The target is an MPN domain-containing protein from Pseudomonadota, with the sequence: MDNNIAALSYDNMDETCTLYVRSPSGRYKLASDEQILAAGRTAAESLVSQLSPVDQPTKVKQFFQAKLAGLGHECAAFLYLDSRFKPIRYIEQGSGTLSQASVYPREIVKTALRLNAAALIMAHNHPSGITEPSMADLNLTKHLKHALALIDVRLLDHVIVTAASTTSLAERGQV

The starting binder is a nanobody (VHH), with the sequence: DVQLVESGGGLVQPGGSLRLSCAASESIRNFFLMAWYRQGPGEQRELVAVIFLDGSIEYADSVKGRFTISRDNAKNMVYLLMSNLRPEDTAVYYCNRGELSPWGQGTQVTVSS

The site spans target residues P53 to V60, the S83 to F85 loop, I121, K145, R154 to D157, and A170 to V175, mixing nonpolar surface with charged groups. The nanobody meets it with CDR1 (around position 32), CDR2 (around 54) and CDR3 (around 98), numbered sequentially rather than by an antibody scheme. Each mutant is made from, and compared with, the best design so far, called the template. Every structure and outcome described here is computed, and none is measured.

Replacing F with W at position 52 gives a far poorer predicted binder. The template's F52 rests against target R154 and L156, whereas the mutant cannot be placed reliably. The larger indole may be harder to accommodate there.

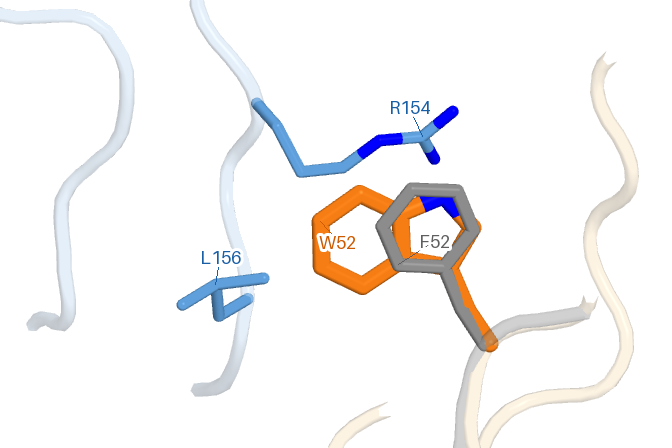
F to W at position 52, overlaid on the template's pose, with the old side chain in gray, the new in orange and target R154 and L156 in blue. These views use one predicted model apiece and draw its polar contacts as dashes; a bond that most other predictions lack is treated as absent in the text.

With D to N at position 54 and E to W at position 99, predicted affinity falls sharply. The binder's D54 and E99 form salt bridges with target K145 and R84, respectively. Both charges disappear, but the mutant's pose is uncertain and neither replacement can be blamed alone.

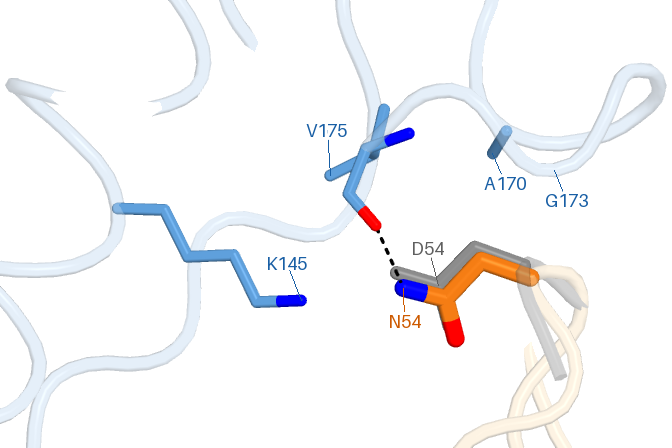
D to N at position 54, beside target K145, A170 and V175.

The mutant combining L to H at position 33 with F to Y at position 52 ranks far lower. The binder's L33 ordinarily touches target F85, and F52 touches target R154 and L156. Added polarity may suit these packing contacts poorly, though no dependable complex emerges to show it.

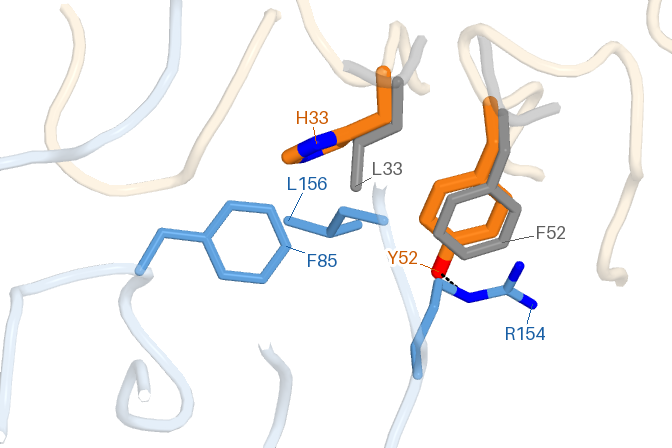
L to H at position 33 and F to Y at position 52, with target F85, R154 and L156.

F to M at position 31, together with R to N at position 97, is predicted to weaken binding greatly. The binder gives up a ring lying against target Q56 and a charge paired with target D55. Either loss could explain why the mutant finds no settled position.

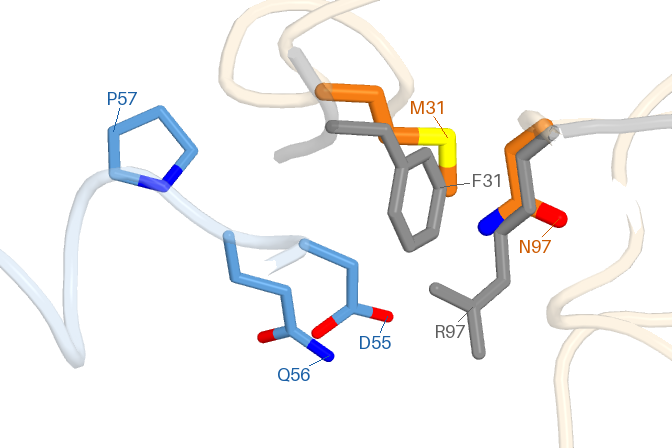
F to M at position 31 and R to N at position 97, overlaid on the template's pose near target D55 and Q56.

Changing G to N at position 98 yields a better predicted binder, which becomes the template. Glycine has no consistent partner, while asparagine hydrogen-bonds to the backbone of target S83. The new bond, or a less flexible CDR3, may outweigh the accompanying loss of the salt bridge between binder E99 and target R84.

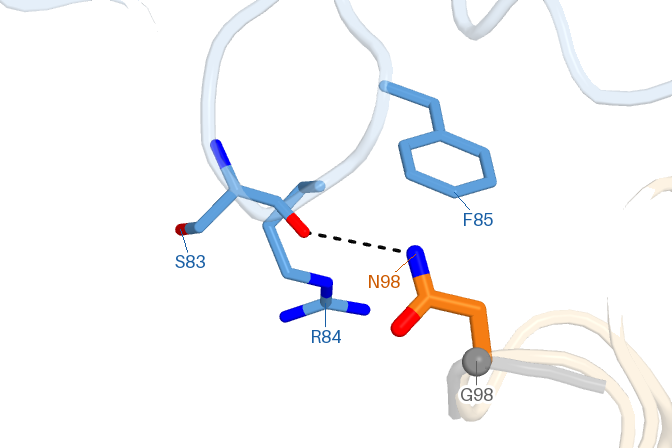
G to N at position 98, beside target S83, R84 and F85.

After R to Y at position 29, the design ranks far lower. The template's arginine hydrogen-bonds to the backbone of target E171. A rigid tyrosine may be unable to reproduce that reach, although the mutant's placement is too uncertain to tell.

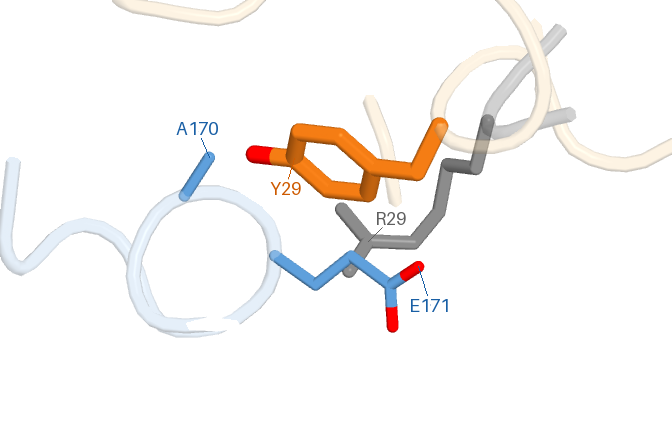
R to Y at position 29, near target A170 and E171.

Pairing F to L at position 31 with L to Y at position 100 lowers predicted affinity steeply. In the template, F31 meets target Q56 and L100 lies against target P53 and D55. Both side chains change shape, and with no trustworthy pose their effects remain unresolved.

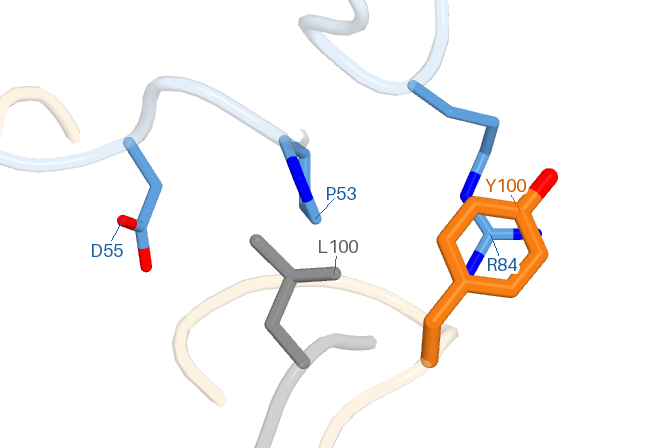
L to Y at position 100, overlaid on the template's pose near target P53, D55 and R84.

The mutant with F to Y at position 32 is predicted to bind more tightly and is carried forward. The residue keeps its backbone hydrogen bond to target D55 and its seat among target P57, V60 and I121, while adding a hydrogen bond to target D157. Tyrosine plausibly suits a nonpolar pocket with a carboxylate at its edge. CDR3 also adjusts: binder N98 bonds to target D55, and binder E99 regains its bridge to target R84.

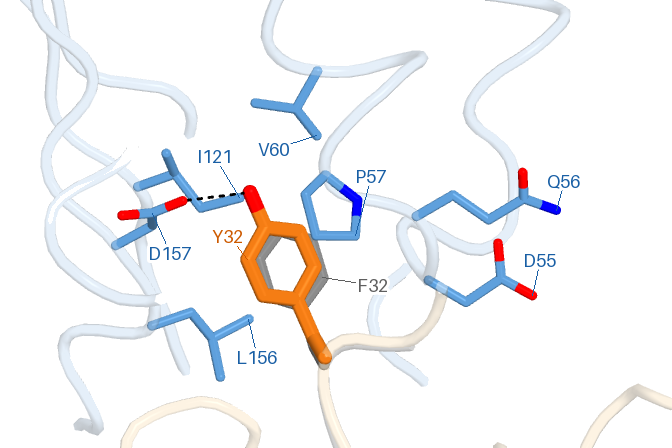
F to Y at position 32, among target D55, P57, V60, I121 and D157.

Y to V at position 32 makes a far poorer predicted binder, with no well-defined pose. Valine is probably too short to fill the space between target P57, V60 and I121, and it has no hydroxyl to offer target D157.

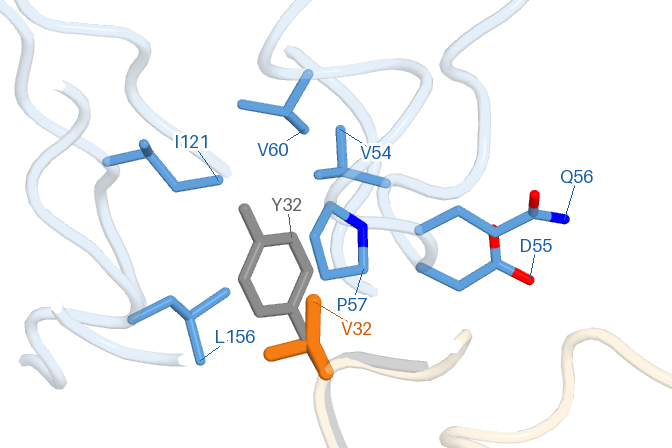
Y to V at position 32, overlaid on the template's pose among target D55, P57, V60 and I121.

With D to S at position 54 and E to R at position 99, predicted affinity rises, and both replacements enter the template. By this stage binder D54 only touches target V175, without its earlier salt bridge; serine touches target A170 as well. Binder R99 exchanges the salt bridge to target R84 for a hydrogen bond from its own backbone. Meanwhile, binder S56 switches from target R154 to K145, and binder N98 from target D55 back to S83. The gain cannot be assigned to either replacement, but neither acid appears essential.

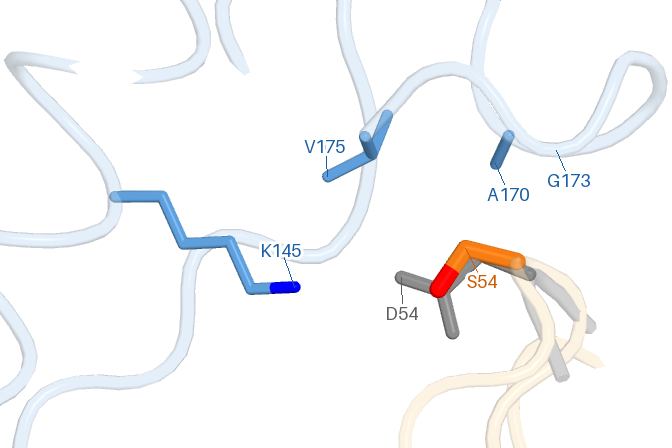
D to S at position 54, beside target K145, A170 and V175.

Replacing E with S at position 58 ranks the design lower. The glutamate's salt bridge to target R154 is lost, and the nanobody adopts a different pose, with serine bonded to the backbone of target E171. The charge pair may therefore help orient CDR2.

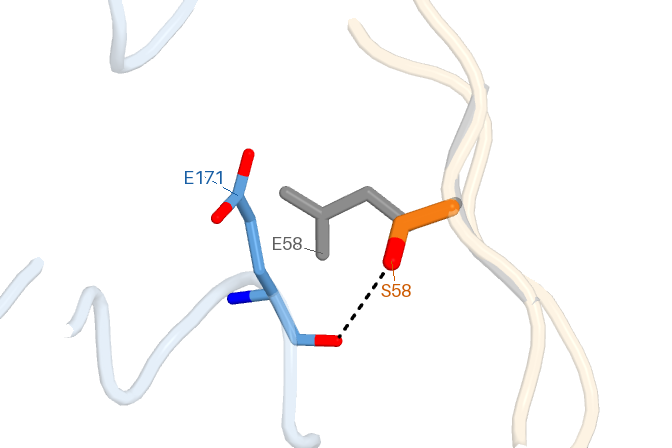
E to S at position 58, near target E171, with the template overlaid on the mutant's pose.

A mutant carrying Y to N at position 32 and S to R at position 56 is predicted to bind far more weakly. The template's Y32 fills its pocket and its S56 bonds to target K145. The mutant docks differently, with its N32 against target E92 and Q93 and its R56 near the like charge of target R106. Losing the ring may release the original pose, though the arginine could also contribute.

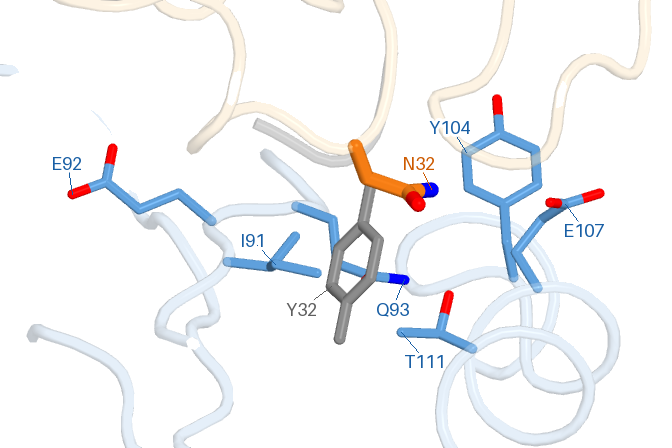
Y to N at position 32, near target E92 and Q93, with the template overlaid on the mutant's pose.

On changing S to K at position 54, predicted affinity drops markedly. Lysine retains serine's contacts with target A170 and V175 and bonds to the backbone of target L155, but binder S56 loses its bond to target K145. A long cationic side chain may repel or displace that target lysine.

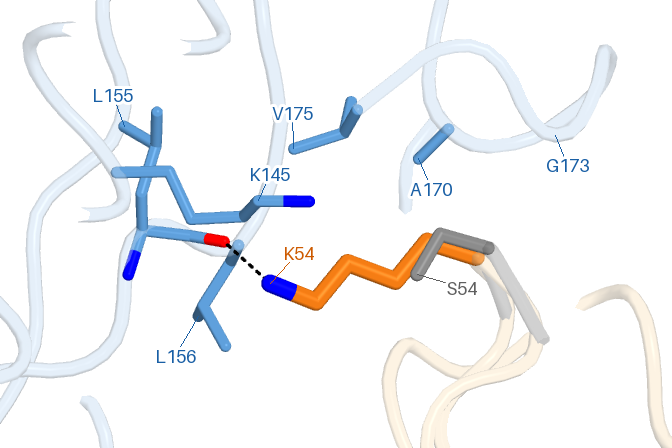
S to K at position 54, among target K145, L155, A170 and V175.

L to F at position 33 and R to K at position 97 together rank far lower. Each keeps its partner, target F85 and D55 respectively, and CDR3 even gains contacts. However, binder Y32, L53 and S54 lose touch with target L156, P57 and V175, respectively. This suggests a shift in seating, though the contacts do not fully explain so large a fall.

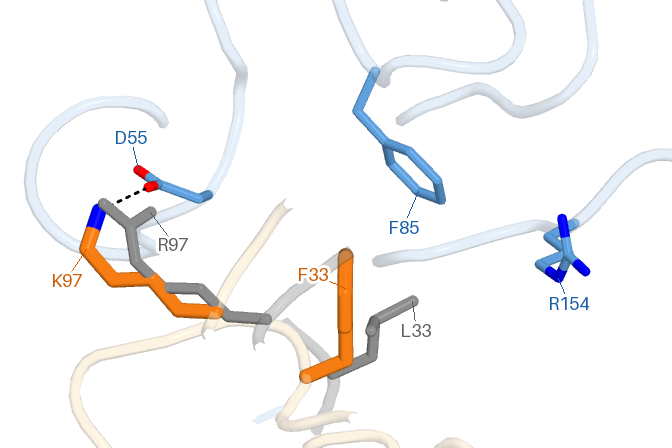
L to F at position 33 and R to K at position 97, with target D55, F85 and R154.

Combining Y to F at position 32 with L to G at position 53 produces a much poorer predicted binder that cannot be docked with confidence. The first replacement undoes an earlier gain by removing the hydroxyl bonded to target D157. The second removes a side chain lying against target P57, A170 and E171, probably compounding the loss.

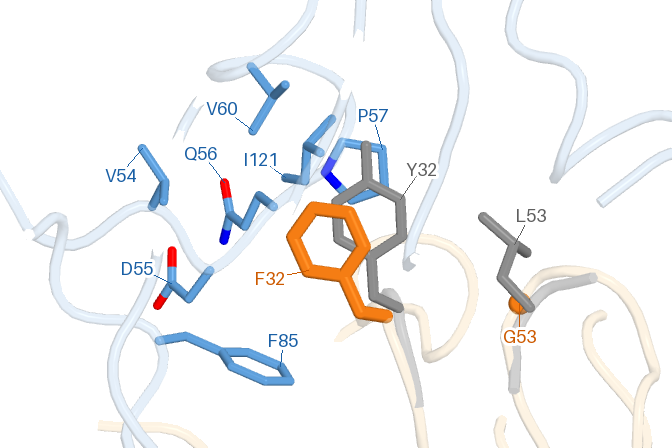
Y to F at position 32 and L to G at position 53, with target D55, P57, V60 and I121.

With N to A at position 98, the nanobody is predicted to bind more weakly. Alanine still touches target F85 but cannot make asparagine's hydrogen bond to target S83, which supports a role for the amide. Binder R29 also loses its bond to target E171.

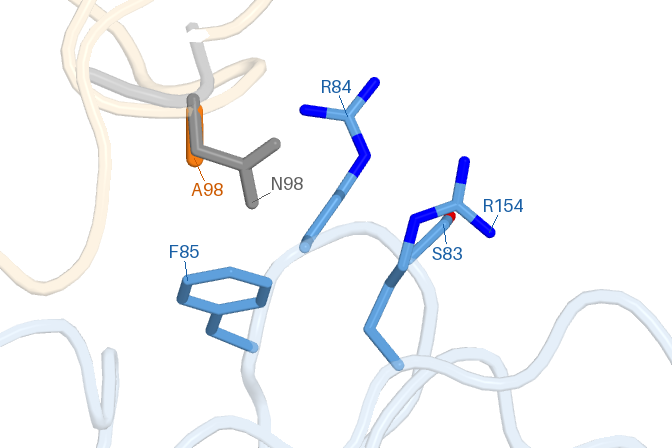
N to A at position 98, beside target S83, R84 and F85.

F to W at position 52, now made in the current template, ranks lower. The indole keeps phenylalanine's contacts with target R154 and L156 and reaches target F85, but binder S54 parts from target V175. The penalty is milder than before, and again suggests that extra bulk unsettles CDR2.

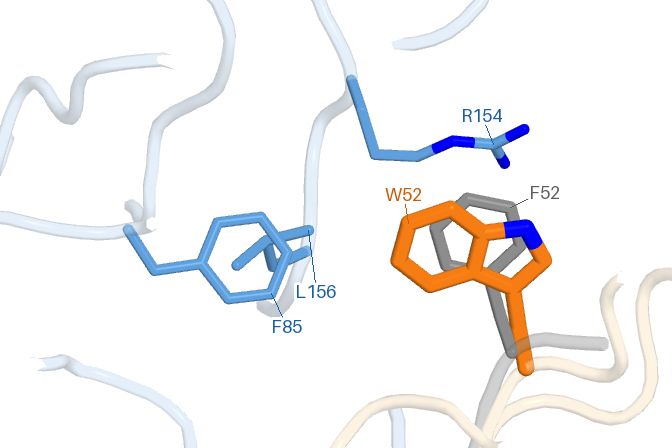
F to W at position 52, with target F85, R154 and L156.

The best design carries F to Y at position 32, D to S at position 54, G to N at position 98 and E to R at position 99. It ranks far higher than the starting nanobody, and its interface is modelled with confidence. Its sequence is: DVQLVESGGGLVQPGGSLRLSCAASESIRNFYLMAWYRQGPGEQRELVAVIFLSGSIEYADSVKGRFTISRDNAKNMVYLLMSNLRPEDTAVYYCNRNRLSPWGQGTQVTVSS

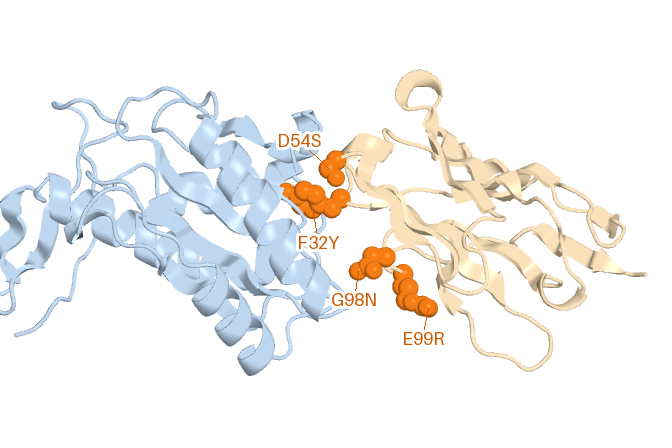
The final complex, with the target in pale blue, the binder in pale orange and side chains differing from the start as orange spheres.

For this target, the predictions favor a tyrosine at binder position 32, filling the pocket at target P57, V60 and I121 while bonding to target D157. They also favor asparagine at 98 for the backbone of target S83, phenylalanine at 52 against target R154 and L156, glutamate at 58 opposite target R154, and arginine at 29 for the backbone of target E171. Serine at binder position 54 and arginine at 99 are favored as a pair. Keeping the binder's F31, L33, L53 and L100 for packing, and its S56 and R97 for polar contacts, is supported less directly, since each is replaced only alongside another residue. The predictions disfavor small side chains at binder position 32, extra bulk at 52 and lysine at 54, even where the mutant gains a new contact.